# A minibinder for a WYL domain-containing protein

The starting design is a 65-residue minibinder that lays its first strand along an edge strand of the target and rests its first helix on the adjoining sheet. The target is a WYL domain-containing protein from Pseudomonadota. All structures and outcomes here are computed, not measured in a laboratory.

Target: MTAQLPCGAQDLLEAAIVQKRRLNLVCLNQADQQINYQHILPLDVFSREGVEWLSFMYADDHGGIRRVDINTAKILSFQAVDNRQPILQYQCS

Starting design: SPPPPPPGEELLVHLRVASKNIVIVRRGKNVKLDPEMMEFVIEQARYMAKENGLKPDFEIRFEVV

Folding the sequences together gives this model.
């Protein structure tokens, strides 16, 4: 099942980008397997040909720092790592 | 084993500890690091330095591959 993020969730991603807040992100890959990304830095949310994308950075276990682009329709949840106000979290239902 | 990364993943830099008090940040010549990305890289270098017992005054050295 694919769905676009609600408008409020898109605003939360934009806020996280502006505020440079790290996120714990859970999403699905192409095979609909759950992938957990810890402590990512969201970089940009953009639309291309009717598809919305999130670009983010993460550090792997081997010293590599990577940029990743995902379809936001594949996002299951995200939560800011820090405790700053306002609380920033989203769960797909 | 961990699943492969999703499509569209791109290696920006690779960090490694070199010698007694240096973290090397190696990047390709076509990789551009804007200030937000640079801040992330520096934070990861500090984490790596702490994990490897480097002093707080360790050096971060940037190399172009």
């Amino acid at each position: 099942m694919t769905a676009q993020l609600p408008c409020g969730a898109q605003d939360l991603l934009e806020a996280a980008i502006v505020q440079k807040r790290r996120l714990n992100l859970v999403c699905l890959n192409q095979a609909d397997q759950q992938i957990n990304y810890q402590h990512i830095l969201p970089l940009d949310v953009f639309s291309r040909e009717g598809v919305e994308w999130l670009s983010f950075m993460y550090a792997d276990d081997h010293g590599g720092i990577r940029r990743v682009d995902i379809n936001t329709a594949k996002i299951l949840s995200f939560q800011a790592v820090d405790n700053r106000q306002p609380i920033l979290q989203y769960q797909c239902s | 084993s961990p699943p492969p990364p999703p499509p569209g993943e791109e290696l920006l830099v690779h960090l490694r500890v070199a010698s007694k008090n240096i973290v090397i940040v190696r990047r390709g010549k076509n990789v551009k690091l804007d200030p937000e990305m640079m801040e992330f890289v520096i934070e990861q270098a500090r984490y790596m330095a702490k994990e490897n017992g480097l002093k707080p005054d360790f050096e971060i050295r940037f190399e172009v591959v």

Binder residues E10, L12, V13 and L15 pair their backbones with the target between G63 and R67. On the helix, F40 covers a largely hydrophobic target patch around L41, M57 and I65. Binder E9, E10, E36 and E43 form salt bridges with target R66, R67, K20 and R22, respectively. Each round alters the baseline, the best design so far.

## Round 1

With E10Q, L12F and Q44H, the predicted grip on the target loosens sharply. Q10 loses both the salt bridge and the backbone bond to target R67. F12 only grazes the strand that leucine paired with, and H44 keeps target A59 but loses I65. Disrupted strand pairing is the likely cause, though no replacement is tested alone.

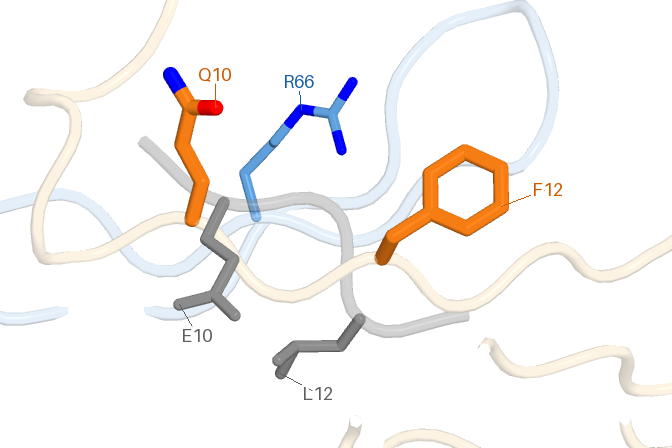
L12F and E10Q near target R66, with the old binder overlaid on the new pose; old side chains are gray, new ones orange and target residues blue. Each close-up shows one of several predicted models, with close polar atoms joined by dashes; the text counts only contacts that most of the models share.

## Round 2

Carrying H14R, the binder is predicted to be weaker than the baseline. Arginine keeps the hydrogen bond to the backbone of target H62 but stops packing on G63. Farther along the strand, binder E9 loses its salt bridge to target R66, suggesting that the long, charged side chain unsettles the strand's placement.

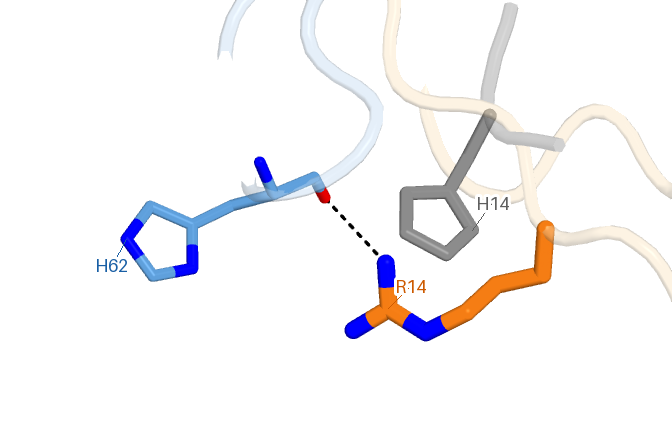
H14R beside target H62, with the old binder overlaid on the new pose.

## Round 3

G8R, L11M and F40L together are neutral for modelled binding. In the binder's loop, R8 gains a salt bridge and backbone bond with target D69 but approaches the positive R48. M11 keeps leucine's contacts, while L40 covers less of the target patch, retaining R22, M57 and I65. Gains and losses may cancel.

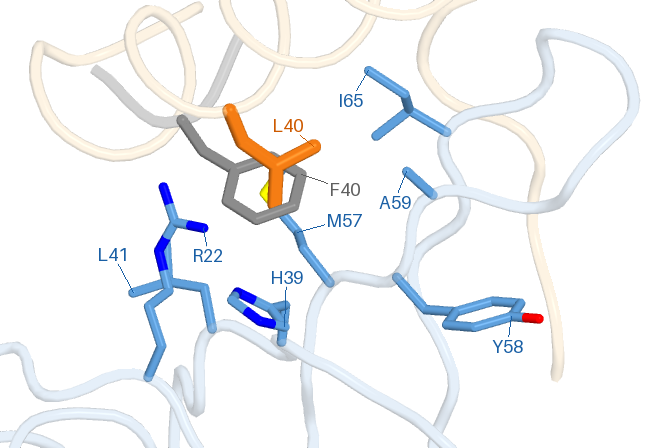
F40L among target R22, H39, L41, M57, Y58, A59 and I65.

## Round 4

After L12V, E36Q and E43Q, predicted affinity worsens. The pose shifts, and V12 lies against target G63 and G64, without its backbone bond to I65. The helix glutamines cannot keep the salt bridges to target K20 and R22. Either the shorter strand residue or the lost charges could be responsible.

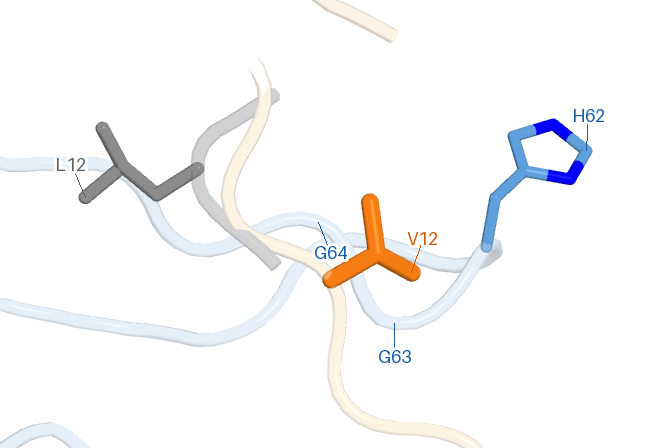
L12V near target H62, G63 and G64, with the old binder overlaid on the new pose.

## Round 5

E10K, L15V and F40Q greatly loosen the modelled grip. The binder has no reliable placement, so new contacts cannot be read. Plausibly, lysine is repelled by target R67, valine reaches I65 less well, and glutamine is too polar for the hydrophobic patch.

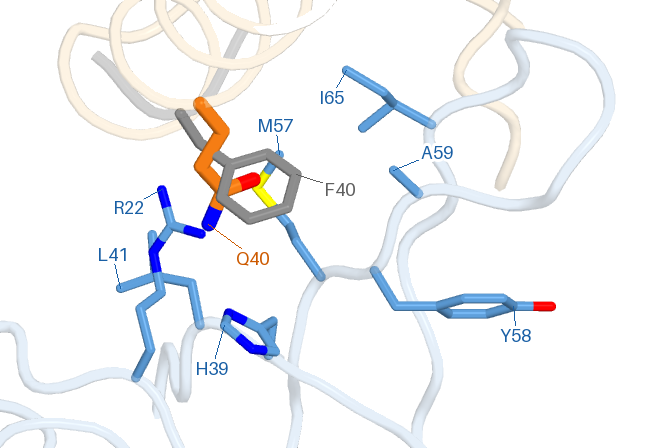
F40Q overlaid on the earlier pose, among target R22, H39, L41, M57, Y58, A59 and I65.

## Round 6

With L11E and Y47K, the binder is predicted to be stronger, and this variant becomes the baseline. E11 packs on target G64 and R66 as leucine did, and neither residue at helix position 47 makes steady contact. Binder F40 and E43 newly reach target H39. A negative charge near target R66 may help, but the contacts give no clear explanation.

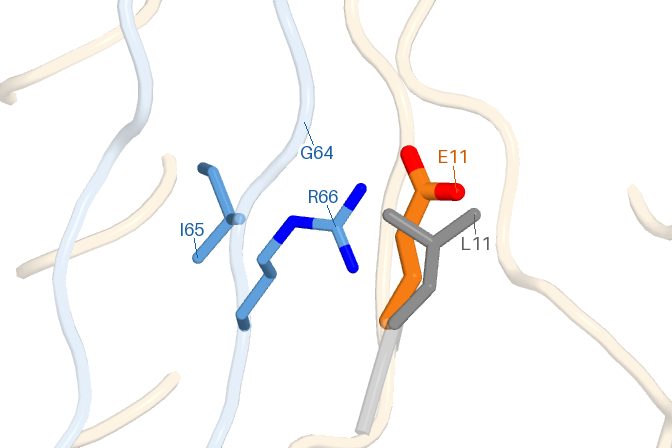
L11E beside target G64, I65 and R66.

## Round 7

P6N, E10D and F40D are predicted to destabilize binding. Loop position 6 stays off the target, and D10 keeps its backbone bond. D40 forms a salt bridge with target R22 but gives up H39, I40, Y58 and I65, probably a poor trade for the ring's packing.

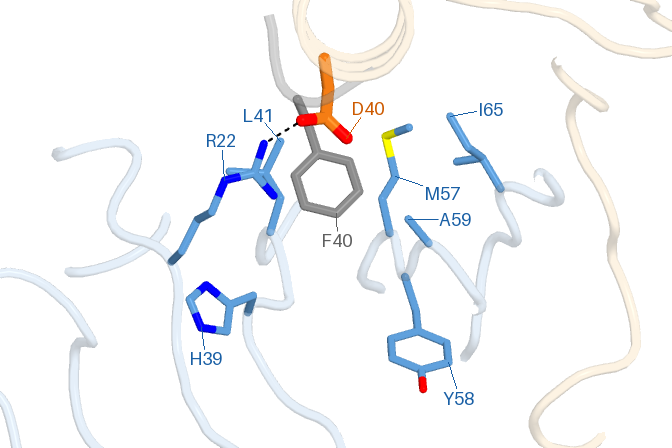
F40D among target R22, H39, L41, M57, Y58, A59 and I65.

## Round 8

Under E11H, L15F and Q44K, computed affinity holds about level. H11 touches the target only lightly. F15 preserves the strand pairing and adds packing on target G63, while K44 retains A59 and I65 and bonds to the H39 backbone. These additions bring no clear net benefit.

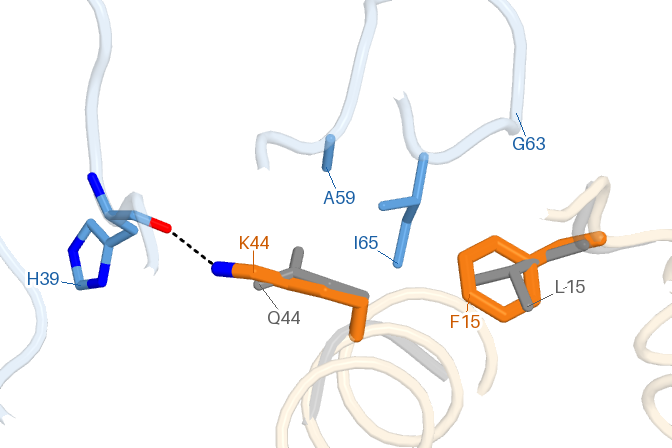
Q44K and L15F with target H39, A59, G63 and I65.

## Round 9

P5R, L12M and E36D leave the predicted grip much the same. R5 reaches from the loop to target S55 and D69, at the price of nearing the positive R67. M12, flexible and hydrophobic, reproduces leucine's contacts with target M57, I65 and R67. D36 keeps the salt bridge to target K20.

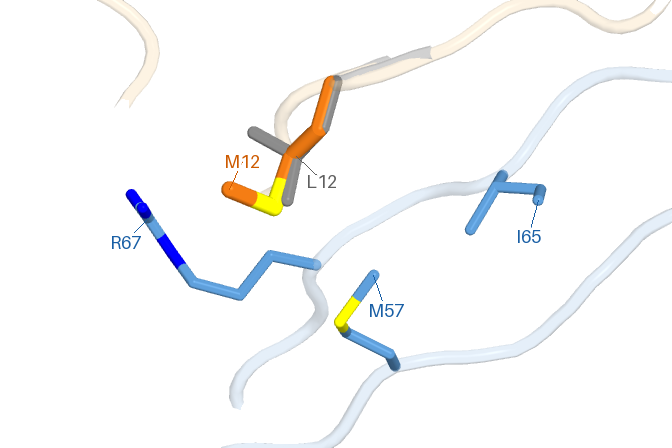
L12M against target M57, I65 and R67.

## Round 10

Carrying S1N, M48F and E51R, the binder is predicted to be stronger, and all three carry forward. N1 stays clear of the target. F48 packs on target G63, which methionine only brushed, and R51 lightly touches the acidic D60 and D61. Binder P7 and G8 also gain contacts. Fuller packing and complementary charge may both contribute.

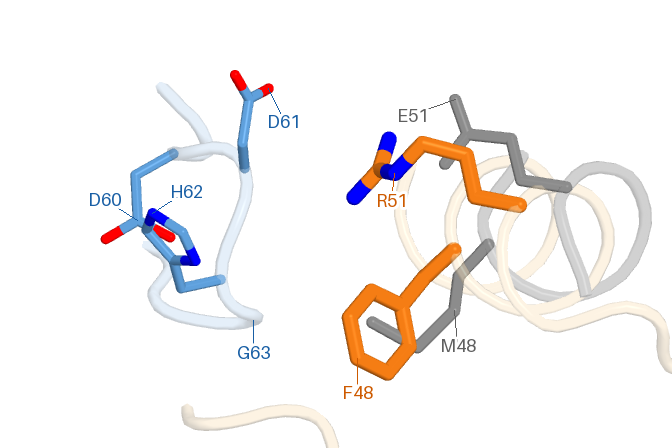
M48F and E51R beside target D60, D61, H62 and G63.

## Round 11

H14Y with K47R is unfavorable for modelled binding. Y14 only skims target G63, where histidine packed, and R47 rests on target H39 without the hydrogen bond that K47 makes in this baseline. Binder P7 also loses contacts. As in round 2, a larger residue seems to fit position 14 less well.

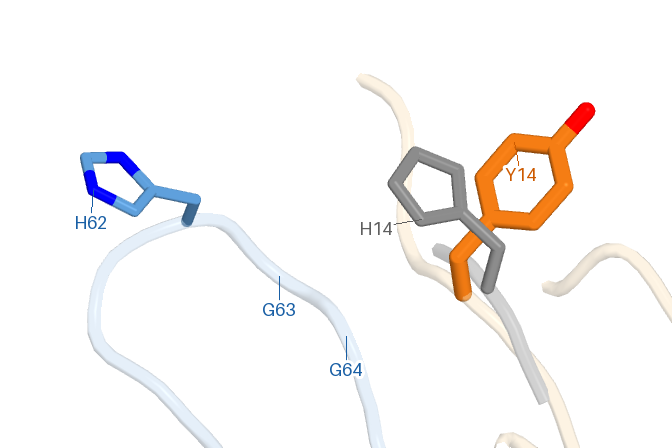
H14Y near target H62, G63 and G64.

## Round 12

After V13T, E36D and F40W, predicted affinity falls. T13 keeps valine's contacts but puts a hydroxyl by hydrophobic target I65. D36 trades a salt bridge with target R22 for one with K20 and leaves L41. W40 spreads onto target R22 and A59, while binder P7 loses contacts. The broader ring does not secure a gain, and the cause remains uncertain.

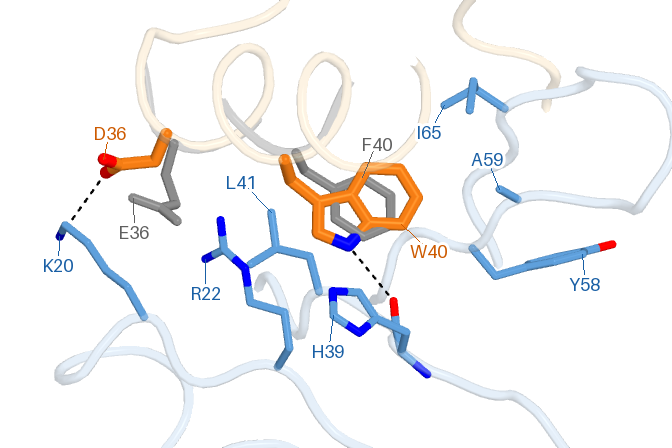
F40W and E36D among target K20, R22, H39, L41, Y58, A59 and I65.

## Round 13

E9R and M37W loosen the predicted grip. Reversing the charge at position 9 removes the salt bridge to target R66, the hydrogen bond to Y58 and the packing on V68. On the helix, W37 meets target L43 and M57 as methionine did, so E9R is the likelier cause.

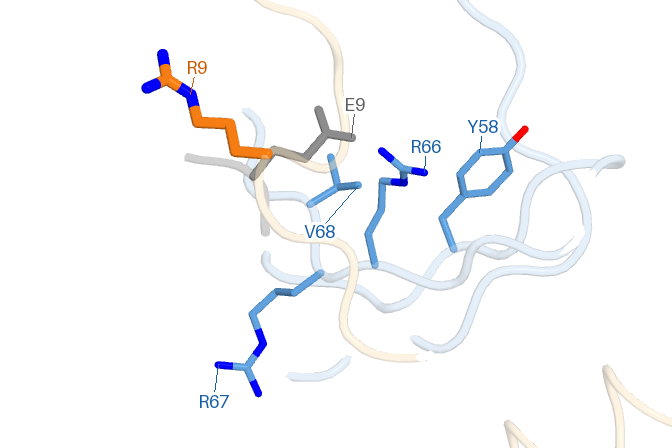
E9R near target Y58, R66, R67 and V68.

## Round 14

With E43Y alone, the binder is predicted to be stronger, giving a new baseline. Glutamate's salt bridge to target R22 and hydrogen bond to H39 give way to tyrosine packing on H39, and binder F40 regains target R22. Aromatic packing appears to be worth more here than the polar links.

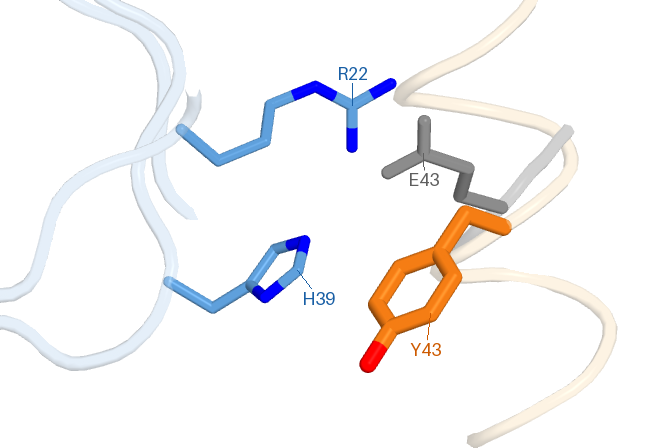
E43Y beside target R22 and H39.

## Round 15

P4N, E11S and R51I are predicted to weaken binding. N4 and I51 lose light contacts with target E49 and the D60/D61 pair, respectively. S11 escapes the like charge of target D60 but no longer packs on G64 and R66, perhaps because serine is too short.

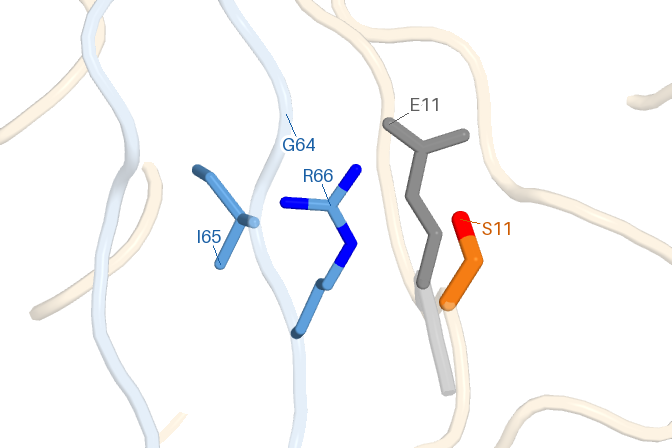
E11S near target G64, I65 and R66.

## Round 16

Under E9R, L12R and V41N, computed affinity drops steeply. R9 makes no steady contact. R12 loses the target's M57, I65 and R67 and sits near the positive R66, while polar N41 hardly reaches I65. Charge repulsion and lost hydrophobic packing probably combine to undo strand pairing.

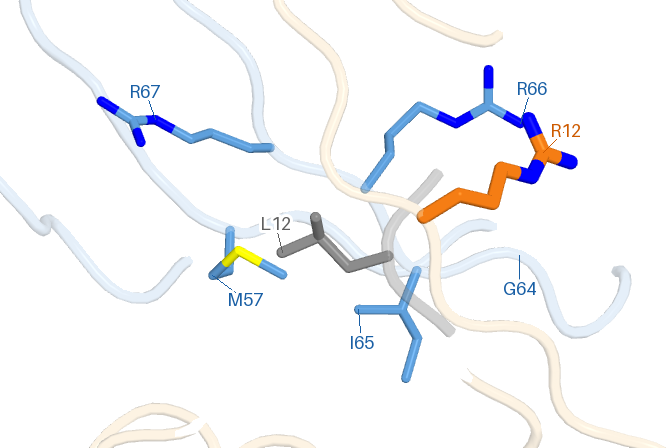
L12R among target M57, G64, I65, R66 and R67.

## Round 17

E9Q, L15R and M37E loosen the modelled grip severely. Q9 loses the links to target Y58 and R66. R15 gives up the G63 backbone bond and I65 packing, bonding instead to target H62 and nearing R66. E37 gains a salt bridge to target R67 but places a charge against hydrophobic L41, L43 and M57, a probable further cost.

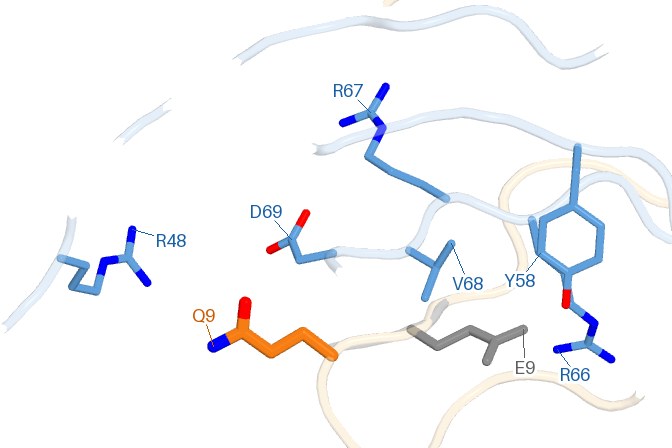
E9Q near target R48, Y58, R66, R67, V68 and D69.

## What the predictions favor

The best design comes from round 14 and carries S1N, L11E, E43Y, Y47K, M48F and E51R. Its modelled interface is confident, and it is predicted to bind far better than the start.

Final design: NPPPPPPGEEELVHLRVASKNIVIVRRGKNVKLDPEMMEFVIYQARKFAKRNGLKPDFEIRFEVV

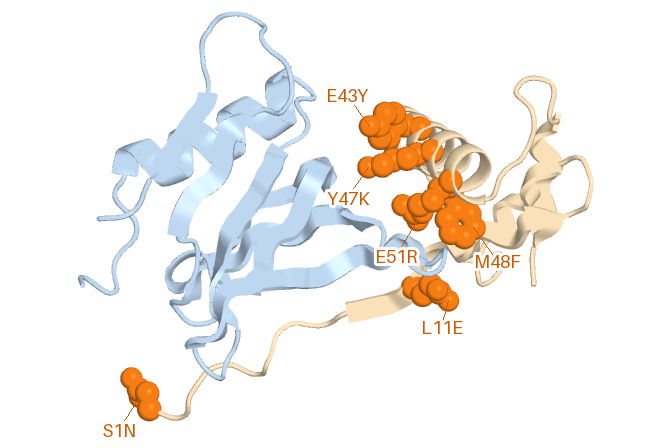
The final complex, with the target pale blue, the binder pale orange and side chains that differ from the start as orange spheres.

The predictions favor a binder strand paired with target G63 to R67, with glutamates at 9 and 10 facing target R66 and R67. Hydrophobic residues suit binder positions 12, 13 and 15: leucine or methionine at 12, valine at 13, and leucine or phenylalanine at 15. Position 11 accepts varied side chains, though perhaps not very short ones, and histidine fares best at 14.

On the helix, they favor M37, F40 and V41 over the target patch around M57 and I65, tyrosine at 43 against target H39, and probably F48 and R51 by the target's D60 to G63 loop.

They disfavor positive charge at binder positions 9, 10, 12, 14 and 15, and polar replacements at 37, 40 and 41. A new salt bridge does not appear to repay lost packing. Only H14R and E43Y are tested alone, so the other preferences are inferred from combinations.